# A minibinder on the strands and flanking helix of PP_4802

The surface that the binder covered on its target, the UPF0250 protein PP_4802, took in several beta strands, a flanking helix and a stretch near the N terminus, mixing hydrophobic side chains with charged ones. All structures here, and all gains, losses and ties, were computed rather than measured.

Target sequence: MSEPDVKSHKIEFPCDDYPIKVIGDTVVGFKDMVIEVLSKHAKVDLSTLAERQSKEGKYTTVQLHIVAESENQLHDINSALRATGIVKMVL

Starting sequence of the 86-residue minibinder: SEEEELEAVEEEVDEGLLDVILRLEKGEISVEEAVREIARILRRAKRKERKIRRYLRIAVLHIRFQMPGLSEEDYERLLRVVDEPN

This is the structural model for those sequences.
Amino acid sequence: MSEPDVKSHKIEFPCDDYPIKVIGDTVVGFKDMVIEVLSKHAKVDLSTLAERQSKEGKYTTVQLHIVAESENQLHDINSALRATGIVKMVL
Amino acid sequence: SEEEELEAVEEEVDEGLLDVILRLEKGEISVEEAVREIARILRRAKRKERKIRRYLRIAVLHIRFQMPGLSEEDYERLLRVVDEPN
Repeated sequence: MSEPDVKSHKIEFPCDDYPIKVIGDTVVGFKDMVIEVLSKHAKVDLSTLAERQSKEGKYTTVQLHIVAESENQLHDINSALRATGIVKMVL
Repeated sequence: SEEEELEAVEEEVDEGLLDVILRLEKGEISVEEAVREIARILRRAKRKERKIRRYLRIAVLHIRFQMPGLSEEDYERLLRVVDEPN
């Protein structure tokens, strides 16, 4: 039994401004692919889009806010991104 | 600024998490080793521990999505390292 409220560490749904990060191999069109996949599953806020590369340029990170409605939605997003073969980690 | 410092910490955490996830997927490290690495990330967070702990809980959720072969027991081990205060 936890006296500290475990909920303080859980994602509360819906989350209107969920900051999702997608990290994958640096390839042409990585950002556009990420946006396309996310848009099929969630409302995206393109005004929050940020893109950066790792120190050696091997990986690219795309970050933006989405409206996250459920854990299952996040699972579906993770699966769809991983299915591309170039996404290594979703956060 | 504090926000710039948090962003720099998150970038460092991302690099460490990517290493953990890639090596765990390849079988190069065990779940026990991954737990120790995540705990190390939390220790380095120092006064930012609360924010990094919340961030890492999200990471553990995505590890479960990404590695469906993990046993429920192993997932719970990962979750405990980010849920319990140290």

The binder's first helix lay along the strands, setting E10, E11 and D14 against the target's K21 and R52, and L17, L18 and I21 against the target's M89. Its third helix reached from the target's H9 to N78 and R82. Each mutant was made from the running best, initially the starting design, and compared with it.

## The faces of the first and third helices

For L to R at position 61, the prediction was a large setback. The leucine, in the third helix, had rested against the target's E71. Arginine might have paired with that glutamate, but it only grazed the target's S8 and K10, and the binder's E10 and E11 lost their salt bridges. A long, charged side chain here seemed to disturb the seating of the whole binder.

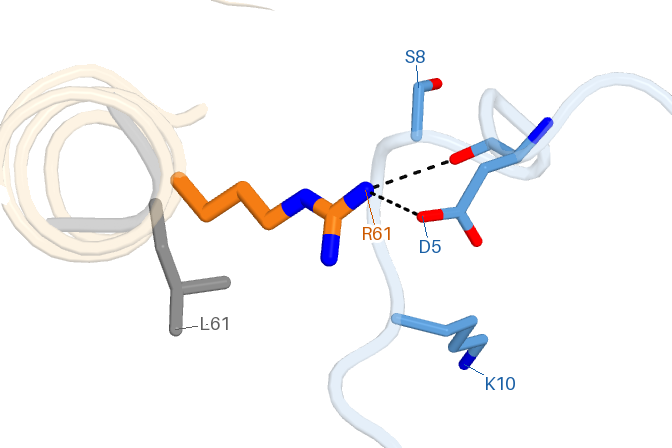
L to R at position 61 near the target's D5, S8 and K10, with the old binder laid onto the new pose, the old side chain gray, the new orange and target residues blue. Throughout, dashed lines are the polar contacts of just the one model drawn; the text follows the consensus of the predictions, so the two can differ.

Together, I to F at position 21 and I to R at position 58 raised the predicted affinity. In the first helix, phenylalanine kept the contact with the target's M89 and also reached R82. In the third, arginine gave up the target's I11 and L91, kept Y18 and added P19, plausibly using its hydrocarbon stem. The binder's Q66 traded a hydrogen bond to the backbone of the target's K88 for one to N78. Neither replacement could be credited alone, and both entered the running best.

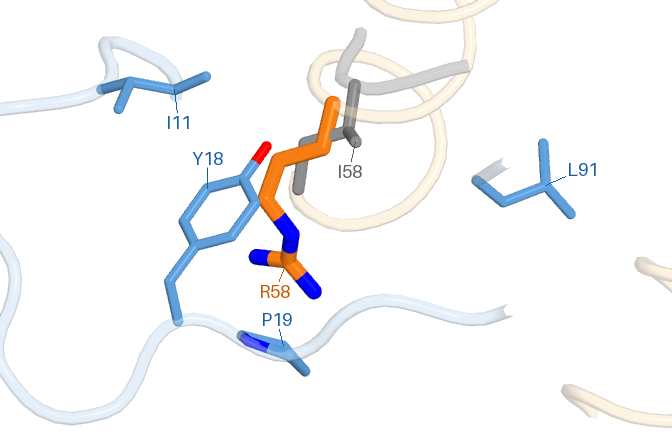
I to R at position 58, with the target's I11, Y18, P19 and L91.

Grafting F to W at position 21 onto the running best greatly loosened its modelled grip. Tryptophan still met the target's M89 but not R82, and the binder's Q66 parted from the target's N78. The double ring was probably too bulky for a site that accommodated isoleucine and phenylalanine.

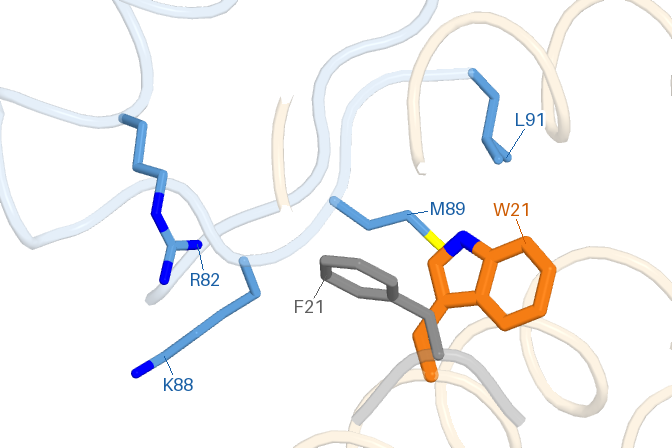
F to W at position 21, with the target's R82, K88, M89 and L91.

The pairing of R to Q at position 54 with L to I at position 61 amounted to a neutral change in the calculations. Neither residue at 54 had a lasting contact with the target. L61 by now lay against the target's I11, and isoleucine did likewise, suggesting that either aliphatic side chain would serve. Like every neutral or weaker mutant, this one was set aside.

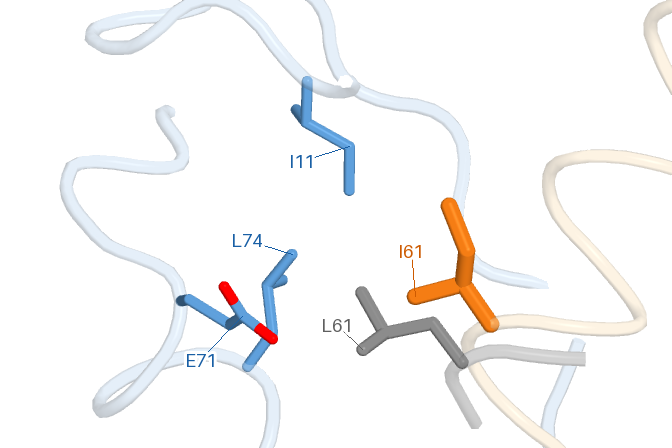
L to I at position 61, with the target's I11, E71 and L74.

The effect of L to E at position 17 was a sharp fall in predicted affinity. This first-helix leucine had covered the target's M89 and L91; with glutamate, the binder could not be placed reliably, so no new contacts could be read. The likely cause was the cost of stripping water from a carboxylate to set it against nonpolar side chains.

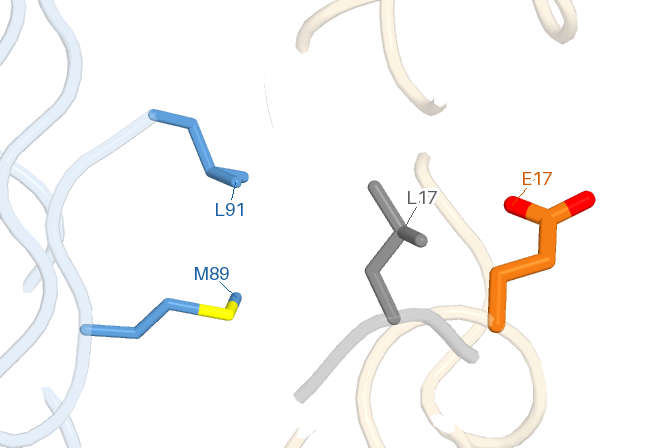
L to E at position 17, laid onto the earlier design's pose beside the target's M89 and L91.

## The charged edge and a binder loop

Introducing E to Q at position 11 left the modelled grip about the same. Glutamine still lay against the target's R52 but, lacking a charge, formed no salt bridge. That bridge appeared dispensable, perhaps because the binder's D14 also paired with R52.

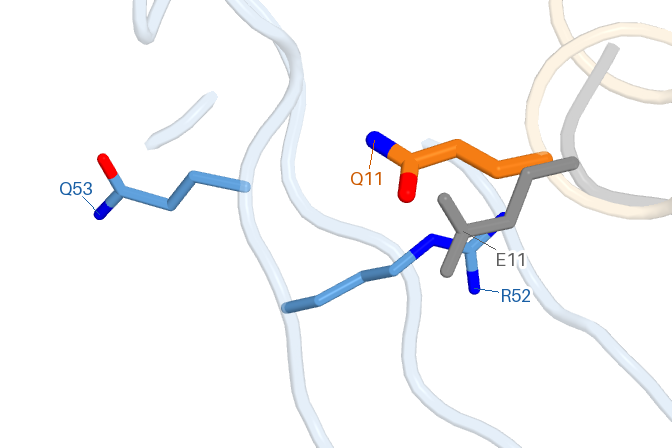
E to Q at position 11, with the target's R52 and Q53.

For E to N at position 49, the computed result was a large improvement. Neither side chain at this loop position held a steady contact with the target. Elsewhere, the binder's L22 gained the target's Y59 and its H62 gained I20, while its F21 and E25 both lost R82. Asparagine readily adopts turn conformations and may have settled the loop, but the contacts did not explain so large an effect. N49 joined the running best.

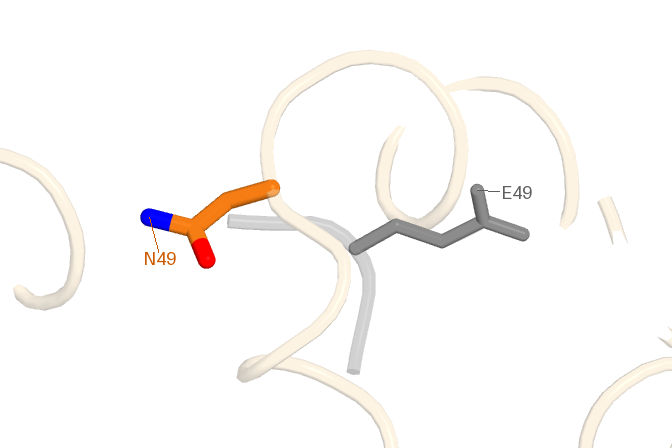
E to N at position 49, with no target residue near enough to be drawn.

Combining E to R at position 11 with E to Q at position 25 kept the predicted affinity essentially unchanged. Arginine lost the salt bridge yet still lay beside the target's R52, despite their like charges. E25 had only brushed the target's K88, and glutamine found no lasting partner. Both positions behaved like a forgiving rim.

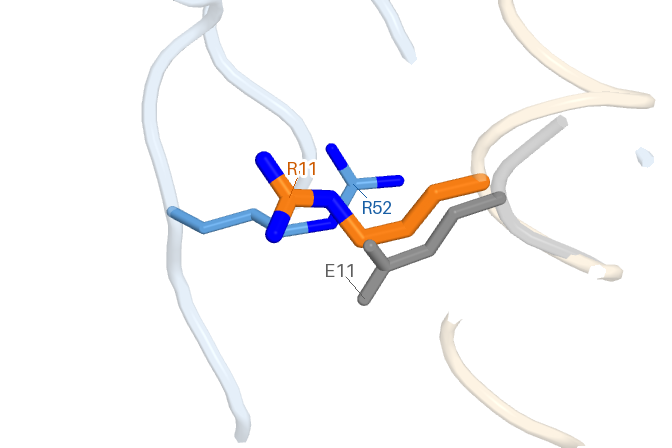
E to R at position 11, with the target's R52.

## Along the target's helix and neighboring strands

Adding H to I at position 62 weakened the modelled grip. This third-helix histidine had hydrogen-bonded to the target's Y18 and N78 while nestling against I20, V90 and L91. Isoleucine retained only V90 and L91, and the binder's Q66 also lost its hydrogen bond to the target's N78. The site apparently called for polar atoms as well as a nonpolar surface.

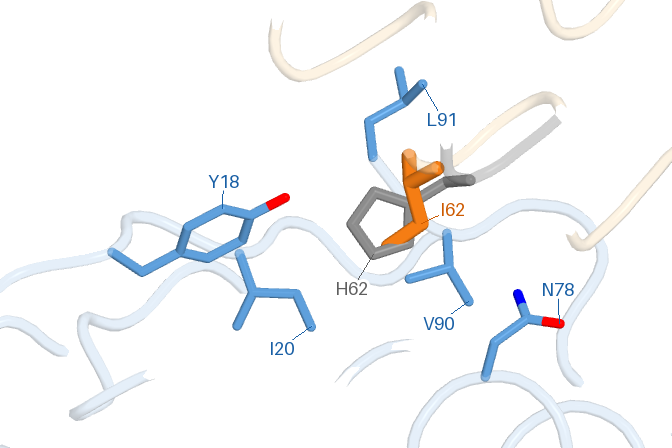
H to I at position 62, with the target's Y18, I20, N78, V90 and L91.

The computed verdict on R to W at position 57 was neutral. Arginine had lain along the target's H9 and K10, donating a hydrogen bond to the H9 backbone. Tryptophan gave up that bond but extended the contact to the target's I11, which may have compensated.

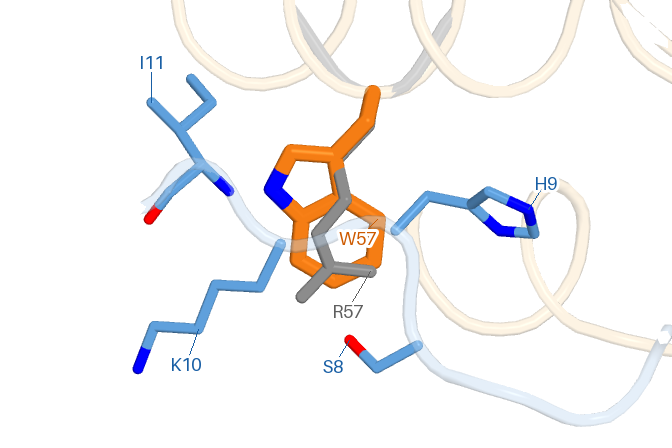
R to W at position 57, with the target's S8, H9, K10 and I11.

Made together, R to L at position 57 and F to S at position 65 did little to the predicted affinity. Leucine touched the same target residues as tryptophan had. F65 had spread across E71, L74, H75 and N78 on the target's helix; serine kept the last two and hydrogen-bonded to both, while the binder's L61 reached the target's L74. These gains may have made up for the missing ring.

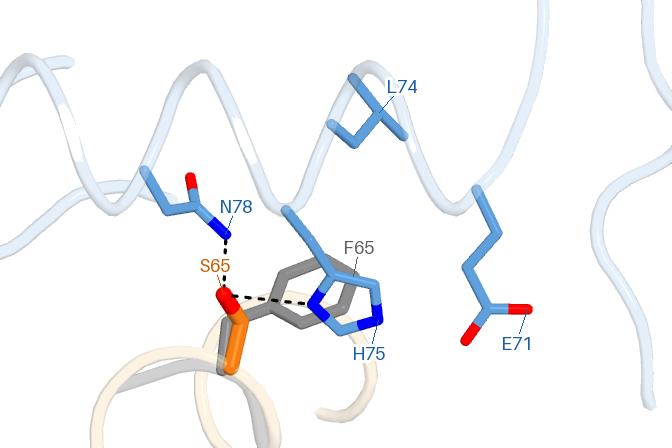
F to S at position 65, with the target's E71, L74, H75 and N78.

Grafting L to M at position 18 and F to Y at position 65 onto the running best loosened its predicted hold. Methionine kept the target's M89 but exchanged Y59 for I23 and K88, and the binder's L22 lost Y59 too. Tyrosine replaced the ring's contact with the target's E71 by a hydrogen bond to that residue's backbone. Either replacement could have been responsible.

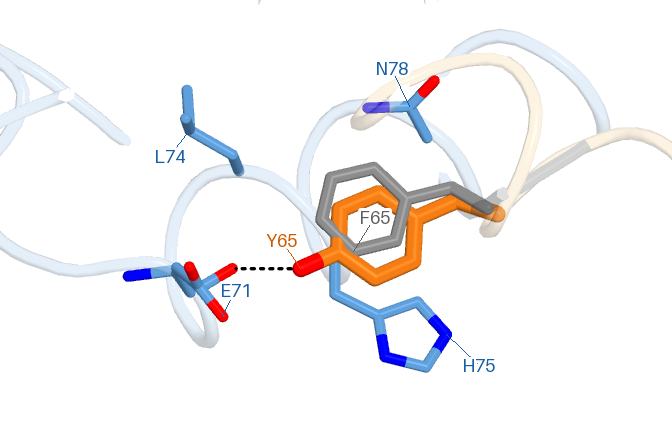
F to Y at position 65, with the target's E71, L74, H75 and N78.

For F to I at position 21 with R to I at position 58, the forecast was a neutral change. Isoleucine at 21 only skimmed the target's K88 and M89, while isoleucine at 58 met the target's I11, Y18 and P19, just as R58 did by this stage. Since this mutant restored both starting residues, their earlier replacement seemed to matter little once N49 was present.

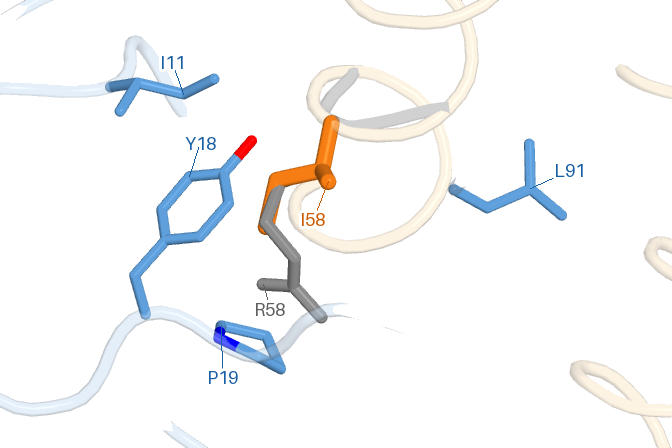
R to I at position 58, with the target's I11, Y18, P19 and L91.

Jointly, H to E at position 62 and F to Y at position 65 lowered the computed affinity. Glutamate preserved the hydrogen bonds to the target's Y18 and N78 but no longer fitted snugly against I20 and N78. Tyrosine lost the target's E71, as did the binder's L61. Y65 had now appeared in two weaker mutants, but never alone, so its share remained uncertain.

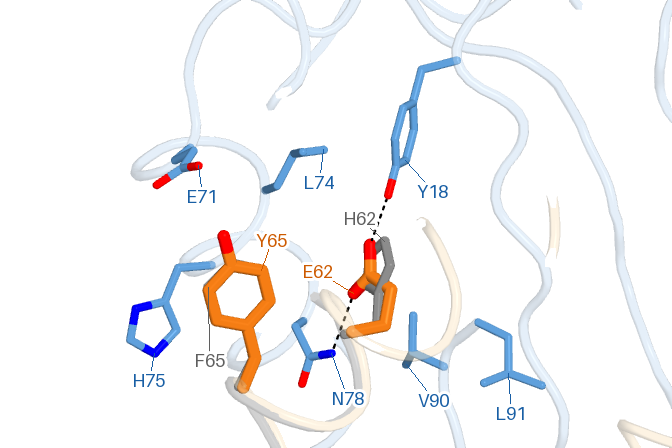
H to E at position 62 and F to Y at position 65, with the target's Y18, E71, L74, H75, N78, V90 and L91.

## The basic and hydrophobic patches on the strands

Placing E to D at position 10 and D to K at position 14 in the running best severely weakened its modelled grip. E10 had formed a salt bridge with the target's K21, and D14 with both K21 and R52. The mutant had no trustworthy bound position. A lysine facing two positive charges was the likelier cause, although the shorter reach of aspartate at 10 could have contributed.

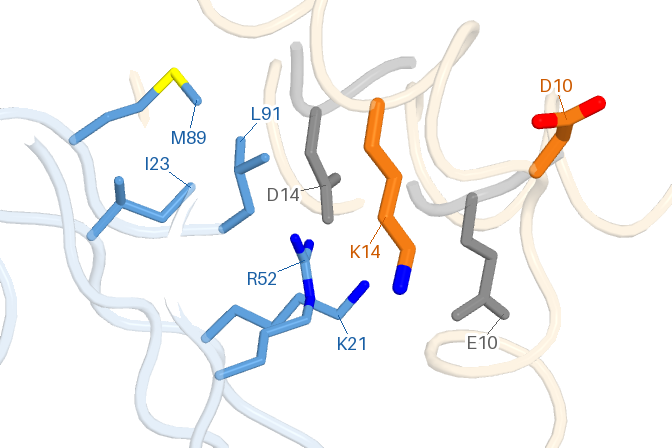
E to D at position 10 and D to K at position 14, laid onto the earlier design's pose with the target's K21, I23, R52, M89 and L91.

In sum, E to T at position 11 was predicted to be neutral. The short threonine scarcely reached the target's R52 and made no salt bridge, again suggesting that this position contributed little.

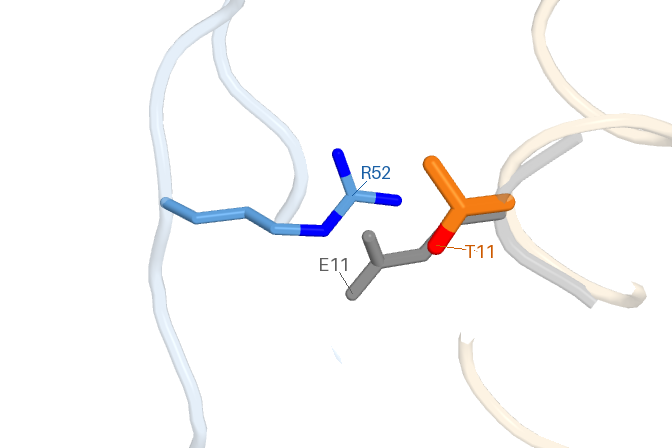
E to T at position 11, with the target's R52.

What A to K at position 59 did was reduce the expected affinity. The third-helix alanine had only just reached the target's L91. Lysine pressed against it, but the salt bridges from the binder's E10 to the target's K21 and from D14 to R52 disappeared. Its bulk or positive charge may have unsettled that nearby network.

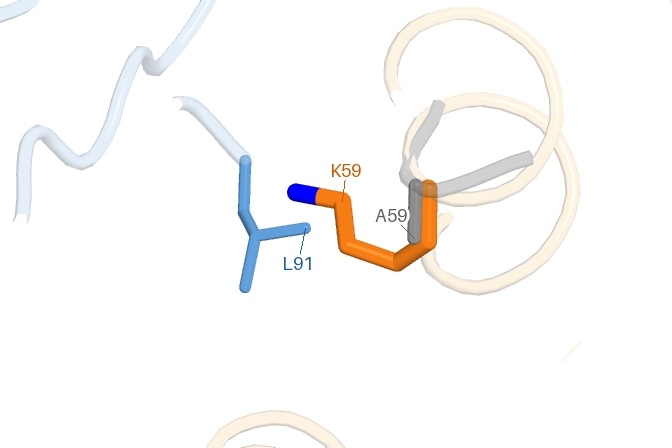
A to K at position 59, with the target's L91.

Introducing L to Y at position 17 loosened the computed grip. Tyrosine met the target's M89 and L91 as leucine had. The binder's Q66 lost its hydrogen bond to the target's N78, but neutral mutants had lost it too, so the contacts gave no clear explanation. The rigid, hydroxyl-bearing ring may simply have fitted less well.

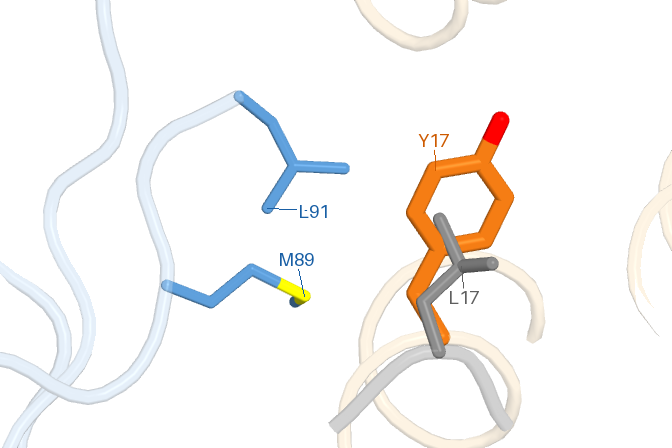
L to Y at position 17, with the target's M89 and L91.

## The whole interface

The best design carried I to F at position 21, E to N at position 49 and I to R at position 58. It was predicted to bind far better than the starting design, with a confidently modelled interface.

Final sequence: SEEEELEAVEEEVDEGLLDVFLRLEKGEISVEEAVREIARILRRAKRKNRKIRRYLRRAVLHIRFQMPGLSEEDYERLLRVVDEPN

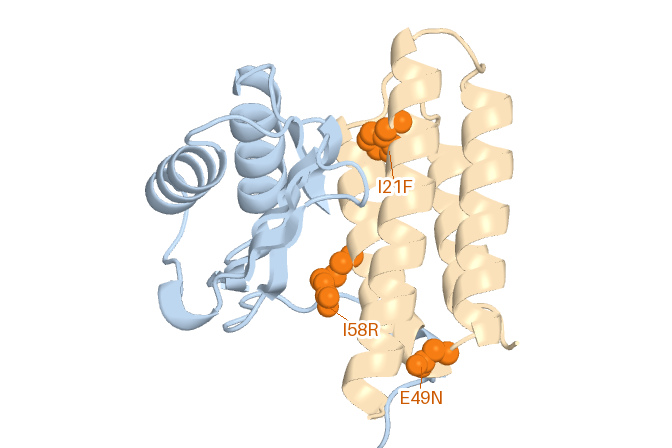
The final complex, with the target pale blue, the binder pale orange and side chains that differ from the start as orange spheres.

The predictions favored a hydrophobic core over the target's M89 and L91, with leucine at binder position 17 rather than glutamate or tyrosine, and phenylalanine or isoleucine at 21 rather than tryptophan. Beside it, they favored keeping the binder's acidic E10 and D14 opposite the target's K21 and R52, with alanine rather than lysine at 59.

On the binder's third helix, they favored histidine at 62, which combined hydrogen bonds to the target's Y18 and N78 with nonpolar contact, and leucine or isoleucine at 61 rather than arginine. Position 65 accepted phenylalanine or, alongside L57, serine, while tyrosine remained suspect. Binder positions 11, 25, 54, 57 and 58 allowed more freedom, though some were varied only in pairs. The largest predicted gain came from asparagine at 49, in a binder loop with no steady contact with the target.